# Shaping a nanobody against a bacterial isomerase

The target is 5-carboxymethyl-2-hydroxymuconate Delta-isomerase from Gammaproteobacteria.

Target sequence: MPHCIVEYSANLNGQALVDLVHQGALASELFQAQGSDIKVRAIPYSEFKTGSVDISFIHVTMRILSGRNDEQKTMLTQRVLMQLQTLIKVDCSLSVEVVDIDRETYSKVVV

Starting nanobody, numbered sequentially along the chain: QVQLAESGGGLVQAGGSLRLSCAASGRTSSLIGMGWFRQAPGKERDFVAGIDLKFGGLYYADSVKGRFTITRDNYKNTLYLQMDSLKPEDTAVYYCKGLESVGGPREYDDVWGQGTLVTVSS

The predicted pose of the binder on its target:
């Protein structure tokens, strides 16, 4: 049940980023539900600083149920990063991380 | 360090074909991805096609799907872009890009070639 959160500088197209992150997560084949359980959302930031020269940024947090190993997590982040790079060419800081959701305390229902 | 050198650009008529090459040299074992970008005059540099060298997978811009094919010769450390059914809109400088692992944490640097000009005439 991945929850993917895209934080980005407001000059970028948030819906395009959402679509690319969803495609990257799907391409990992870690989730097996034809991607129906992959949830992606984005929040723009109008105020930010990215070092001495302010370039655009994208930071993606992939919140996934615990139990994957480091190779699976690395493959997931690389798939998402590669998808983002099909749109983002220069002058952008791109980063993707995985955060485990505690499987024992997670609850979900689709109504 | 990795160095990238593009070749194969030139002038071609619409409907024609070209094959671009990108030879990688140096510490090529650090490459985790390679791809092609293009820049038409007065435009931004746009993604064309890419390959994930570590986990596999091919990526294409929608504008080139079905017309362009990316391949790699692992023995020669060379990336190819086969461009078929070329259109005047494909006229651009084509750049090879490499994504190089710089060690842990999972940080990567871009490496770019110098570019090769493709001109498609009607």
């Amino acid at each position: 049940m991945p929850h993917c959160i895209v934080e980005y500088s407001a000059n970028l197209n948030g819906q395009a980023l959402v679509d690319l992150v969803h495609q990257g997560a799907l391409a990992s084949e870690l989730f097996q539900a034809q991607g129906s359980d992959i949830k992606v959302r984005a929040i723009p930031y109008s105020e930010f600083k990215t070092g001495s020269v302010d370039i655009s940024f994208i930071h993606v947090t992939m919140r996934i149920l615990s139990g994957r190993n480091d190779e699976q997590k690395t493959m997931l982040t690389q798939r998402v990063l590669m998808q983002l790079q099909t749109l983002i060419k220069v002058d952008c800081s791109l980063s993707v991380e995985v955060v485990d959701i505690d499987r024992e305390t997670y609850s979900k229902v689709v109504v | 360090q990795v160095q990238l050198a593009e070749s194969g650009g030139g002038l071609v008529q619409a409907g024609g074909s070209l094959r671009l090459s990108c030879a990688a040299s140096g510490r090529t074992s650090s490459l985790i991805g390679m791809g092609w970008f293009r820049q038409a005059p007065g435009k931004e540099r746009d993604f064309v096609a890419g390959i994930d060298l570590k986990f596999g997978g091919l990526y294409y811009a929608d504008s080139v799907k079905g017309r362009f094919t990316i391949t790699r010769d692992n023995y020669k450390n060379t990336l190819y872009l086969q461009m078929d059914s070329l259109k005047p809109e494909d006229t651009a400088v084509y750049y090879c890009k490499g994504l190089e692992s710089v060690g842990g944490p999972r940080e990567y640097d871009d490496v770019w070639g110098q570019g090769t000009l493709v001109t498609v005439s009607s």

None of these binders has been made or assayed; all structures and outcomes are computed.

## The CDR2 aromatics

Q: Does the binder swap Y59W favour or disfavour binding?

A: It is predicted to favour binding. The CDR2 tyrosine lies against target M82 and Q83, whereas tryptophan keeps only M82. Elsewhere, binder D52 now meets target M82, and binder F55 reaches target E71, so the larger ring may seat the loop better. This variant becomes the reference, the best design so far, on which the next step builds.

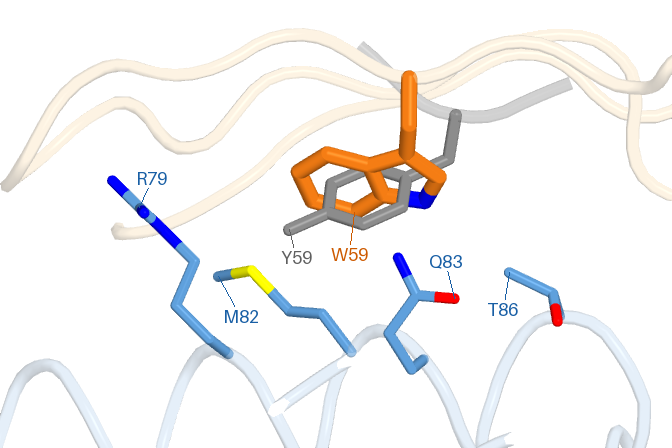
Y59W near target R79, M82, Q83 and T86, with the old side chain gray, the new one orange and target residues blue. In every panel, a dashed line is a polar contact in that particular model; the text goes by what most predictions agree on, which may be fewer bonds.

Q: If a variant with F55W and G57Y were built, would it beat the reference?

A: Most likely, the prediction says. Binder W55 covers target E71, T74, M75 and Q78, as phenylalanine does. Where glycine only grazes target R79, tyrosine rests on both R79 and A27. Binder positions 55 and 56 lose backbone hydrogen bonds to R79, while binder W59 gains contact with it and a hydrogen bond to target Q83. Broader aromatic coverage plausibly outweighs the losses, though neither swap is isolated. Both enter the reference.

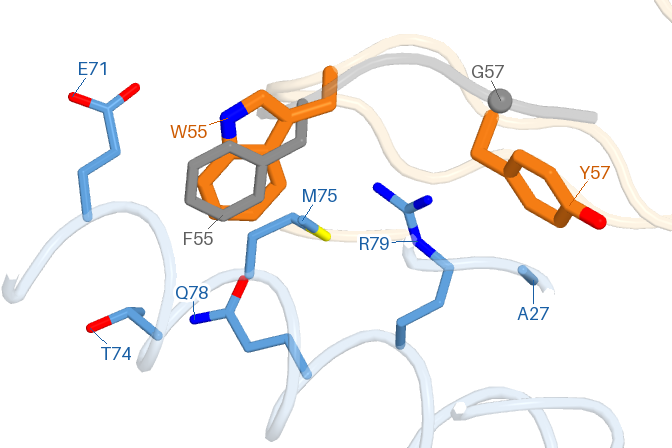
F55W and G57Y near target A27, E71, T74, M75, Q78 and R79.

## CDR3 and its neighbouring loops

Q: True or false: R106S with Y108H strengthens binding?

A: False; predicted binding gets far weaker. In the reference, binder R106 just brushes target T74, while binder Y108 lies against target Q78 and L81 and hydrogen-bonds to Q78. The variant cannot be placed reliably, so its contacts are unknown. Smaller, more polar histidine may suit leucine poorly, but either swap could be responsible. The reference stands.

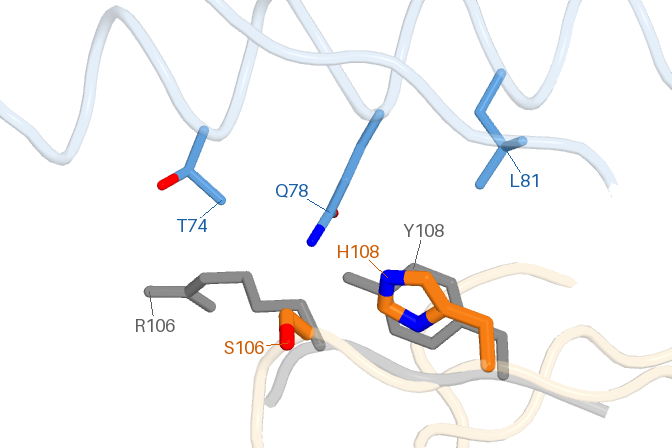
Y108H and R106S near target T74, Q78 and L81.

Q: Do Y57S and K97S enhance affinity over the reference?

A: No, computed affinity is greatly diminished, and no dependable pose emerges. Serine lacks the ring that binder Y57 lays over target A27 and R79. Binder K97 only skims target Q85, which makes the ring the more obvious suspect, although the lysine could help shape CDR3. Neither swap is kept.

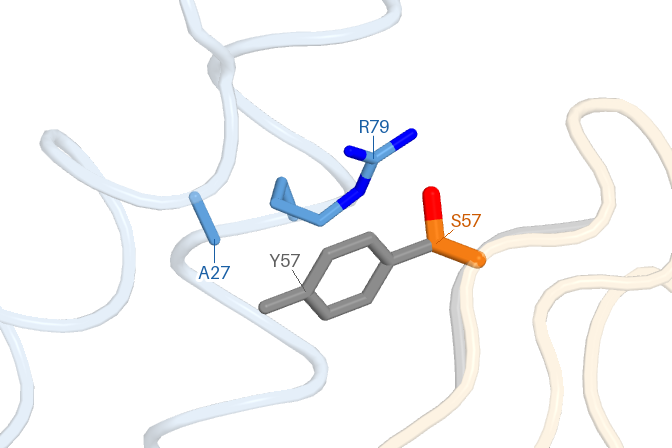
Y57S laid onto the reference pose, near target A27 and R79.

Q: Would I32Y, Y57F and R106S make a stronger or a weaker candidate?

A: Much weaker, by prediction, with no clear placement on the target. Binder I32, in CDR1, fits against target Q78 and M82, where tyrosine may be too bulky. Y57F removes a hydroxyl near target A27 and R79, and R106S shortens a side chain that hardly reaches target T74. We cannot separate the three, and all are dropped.

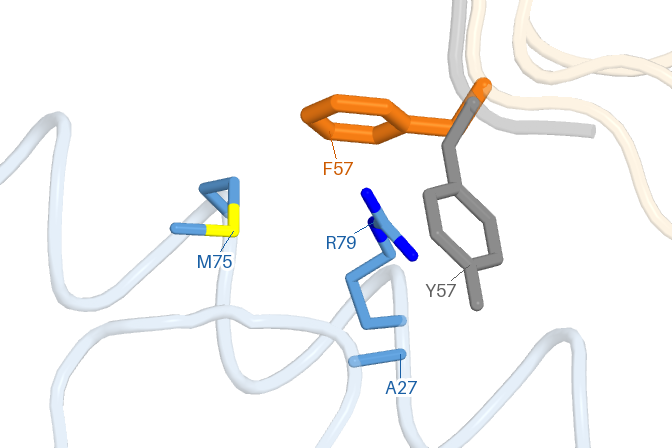
Y57F near target A27, M75 and R79.

Q: What about D52S with L99P: is binding favoured or disfavoured?

A: Strongly disfavoured in the model, which finds no trustworthy pose. Binder D52 forms a salt bridge with target R79, and both it and binder L99 touch target M82. Serine gives up the charge, while proline reduces hydrophobic reach and constrains the CDR3 backbone. Either could be costly, and the reference is unchanged.

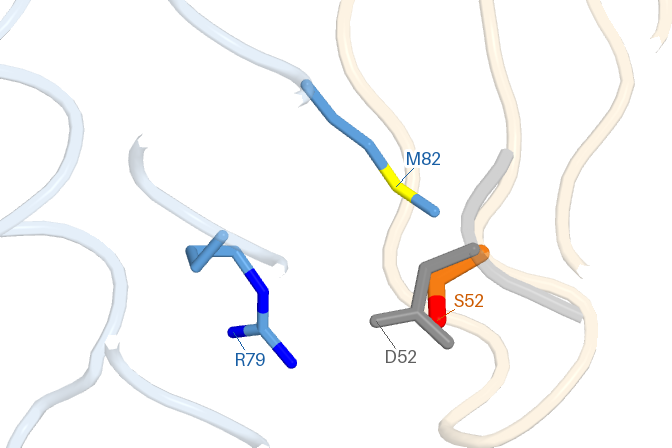
D52S laid onto the reference pose, near target R79 and M82.

## The rings along the target's helical face

Q: Suppose W55I alone were built; would it outdo the reference?

A: Probably not; it is expected to fall far short. Binder W55 spans target E71, T74, M75 and Q78, and with isoleucine the nanobody has no settled position. This step isolates one swap, so hydrophobicity alone appears insufficient here: a short, branched side chain presumably cannot cover two helical turns as a broad ring does. Tryptophan stays.

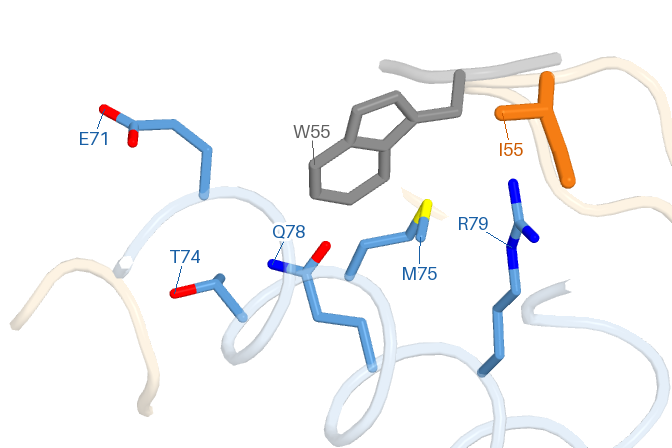
W55I near target E71, T74, M75, Q78 and R79.

Q: True or false: W55F with Y108F tightens binding?

A: False; modelled binding is much weaker, and the pose is uncertain. Binder position 55 offers a smaller ring to the target stretch from E71 to Q78, and position 108 loses the hydroxyl available to target Q78. The starting design accommodates F55, so the cost may depend on the combination or its surroundings. Both swaps are set aside.

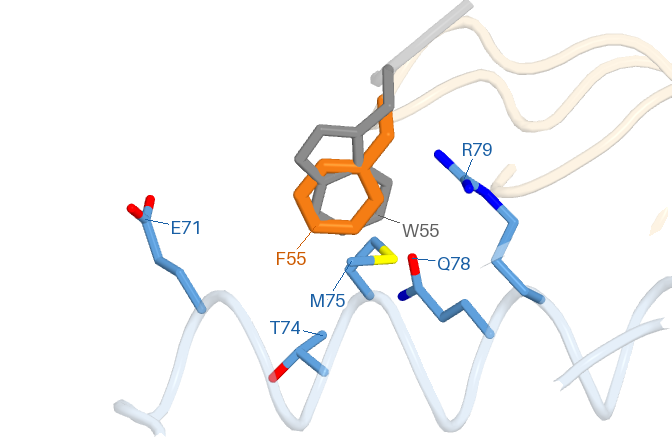
W55F near target E71, T74, M75, Q78 and R79.

Q: Does the variant with Y57K and R106Q show enhanced affinity?

A: No, predicted affinity drops sharply. Binder K57 still lies along target R79 but loses A27, and binder Q106 makes no lasting contact. Placing a positive charge beside arginine while removing a ring is a plausible cause, though the second swap may contribute. We keep the reference.

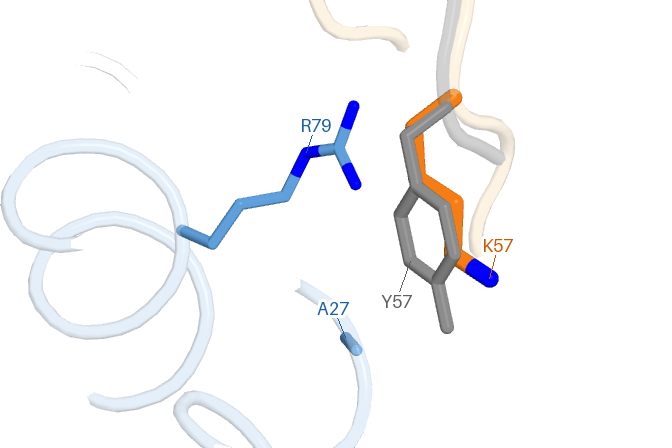
Y57K near target A27 and R79.

## The loop edges

Q: Is the candidate stronger or weaker with S101R and G104R?

A: Stronger, the calculation suggests. Neither CDR3 position holds a steady contact with the target before or after, and binder I32 loses its contact with target M82. The contacts do not explain this gain. Both arginines join the reference.

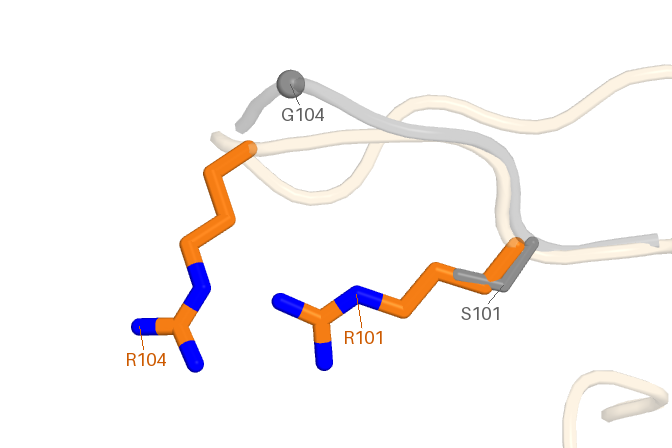
S101R and G104R, with no target residue close enough to draw.

Q: Do K54Y and Y57E together favour or disfavour binding?

A: They heavily disfavour predicted binding, leaving no reliable pose. Binder K54 makes only glancing contact with target E71, whereas binder Y57 covers target A27 and R79. Glutamate could in principle pair with arginine, but it probably replaces the ring's flat surface poorly. Added bulk at position 54 could also matter. Neither swap survives.

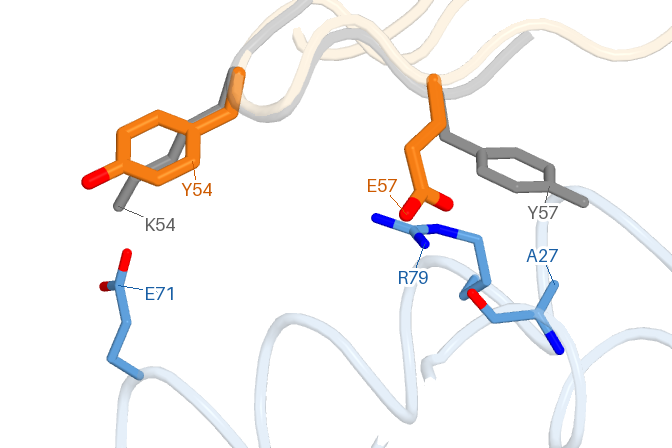
Y57E and K54Y laid onto the reference pose, near target A27, E71 and R79.

Q: Assuming S29D, K54D and Y108F were built together, would they beat the reference?

A: Most likely yes, according to the model. Binder D54 trades lysine's faint contact with target E71 for a hydrogen bond to Q78. Binder F108 gives up Q78 but stays on target L81, a natural partner for a nonpolar ring. Binder D52 and R106 also gain hydrogen bonds to Q78, and binder I32 regains target M82. Binder position 29 has no steady contact either way.

The polar network around target Q78 may explain the gain, since a glutamine amide both donates and accepts hydrogen bonds, but no single swap can claim it. All three enter the reference.

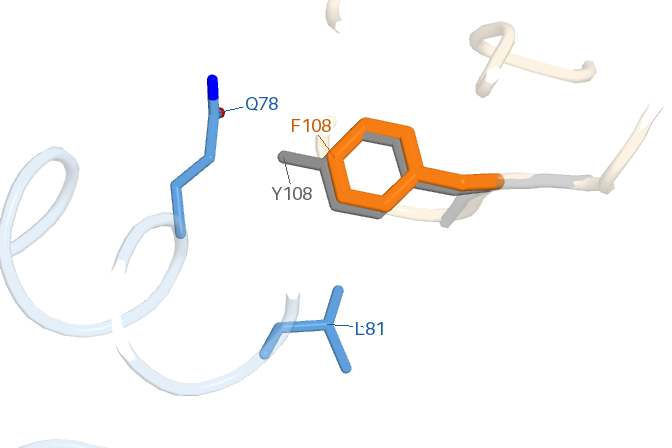
Y108F near target Q78 and L81.

## Around target Q78, M82 and Q85

Q: True or false: I32M with G33R strengthens binding?

A: False; computed binding weakens greatly, and no convincing pose is found. Binder I32 nestles against target Q78 and M82, with binder G33 just within reach of M82. Arginine in a glycine's space may crowd this spot, and flexible methionine may fit less snugly than isoleucine. The reference holds.

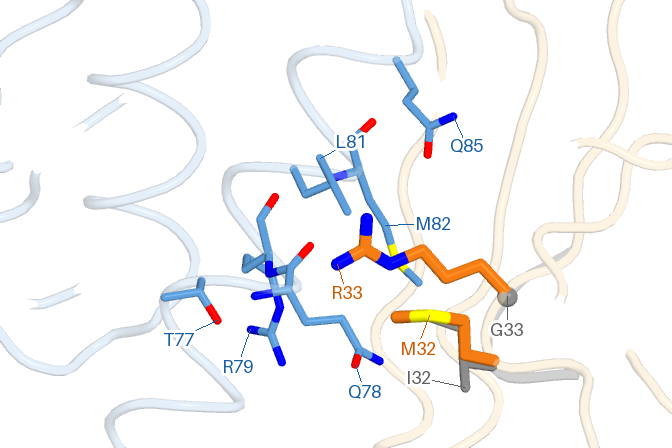
I32M and G33R laid onto the reference pose, near target T77, Q78, R79, L81, M82 and Q85.

Q: Is affinity enhanced by D54H, K97R and D110S?

A: No, it is much diminished in the prediction. Binder position 54 moves its hydrogen bond from target Q78 to E71, which also bonds to binder W55. Binder R97 gains a hydrogen bond to target Q85 as position 110 loses one. Meanwhile, binder I32 leaves target M82, and target K89 loses its packing with framework F37 and its backbone hydrogen bond with framework R45. The new bonds apparently cannot repay those losses, and the swaps are discarded.

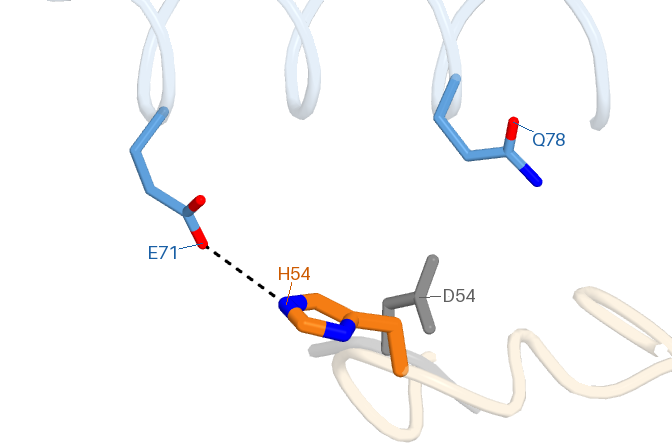
D54H near target E71 and Q78.

Q: Would D52E with D110Y give a stronger or a weaker candidate?

A: Far weaker, as modelled. Binder E52 forms a salt bridge with target R79 in place of aspartate's contacts with Q78 and M82. Binder Y110 lets go of target Q85, whose backbone now bonds to binder K97. Framework E44 gains a salt bridge with target K89, but binder F37 and R45 stop packing there, and binder I32 loses target M82. New salt bridges seem a poor exchange for close fit, so the reference remains.

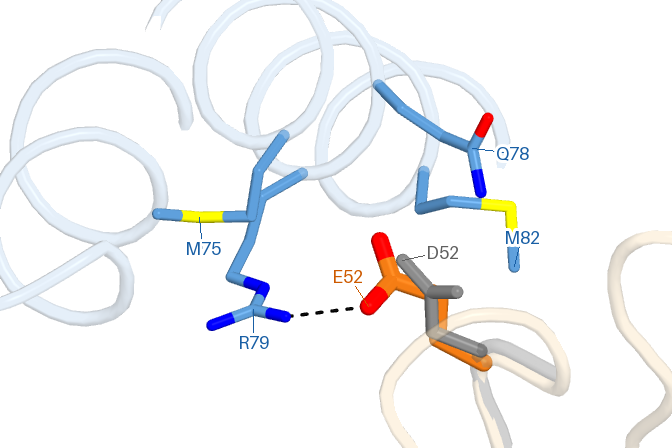
D52E near target M75, Q78, R79 and M82.

## The patches at target A27 and L81

Q: Does pairing Y57E with F108R favour or disfavour binding?

A: It is expected to disfavour binding severely, and the variant has no well-defined pose. Binder Y57 rests on target A27 and R79, and binder F108 on target L81. Both rings give way to charged side chains, which probably suit alanine and leucine poorly. Neither swap is adopted.

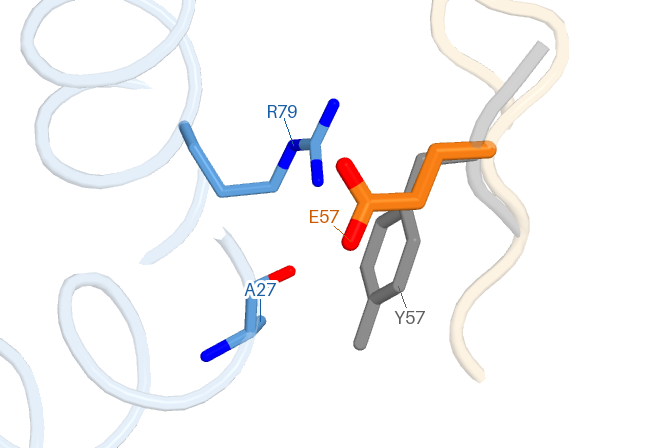
Y57E laid onto the reference pose, near target A27 and R79.

## The whole interface

The best design carries S29D, K54D, F55W, G57Y, Y59W, S101R, G104R and Y108F. It is predicted to bind far better than the start, with a confidently modelled interface.

Final sequence: QVQLAESGGGLVQAGGSLRLSCAASGRTDSLIGMGWFRQAPGKERDFVAGIDLDWGYLWYADSVKGRFTITRDNYKNTLYLQMDSLKPEDTAVYYCKGLERVGRPREFDDVWGQGTLVTVSS

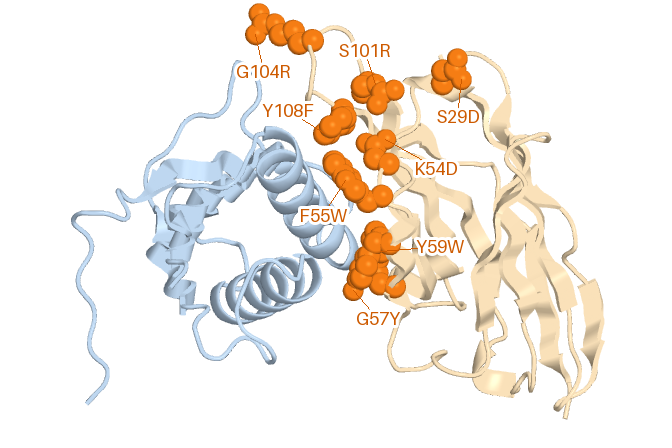
The final complex, with the target pale blue, the binder pale orange and side chains that differ from the start as orange spheres.

What does this target want? The predictions favour aromatic coverage of its helical face: binder W55 on target T74, M75 and Q78, Y57 on target A27 and R79, W59 on target M82 and T86, and F108 on target L81. Aliphatic binder I32 and L99 complete the packing around M82.

They also favour hydrogen-bond partners for the target's glutamines: binder D52, D54 and R106 for Q78, and binder D110 for Q85. Framework F37, R45 and F47 hold the region of target T86 and K89.

The clearest thing to avoid is trading binder W55 for a small aliphatic side chain. Less directly, since the swaps come in groups, the predictions argue against small or charged residues at binder position 57, charge at 108, bulk at 32 and 33, and new polar links bought at the expense of existing packing.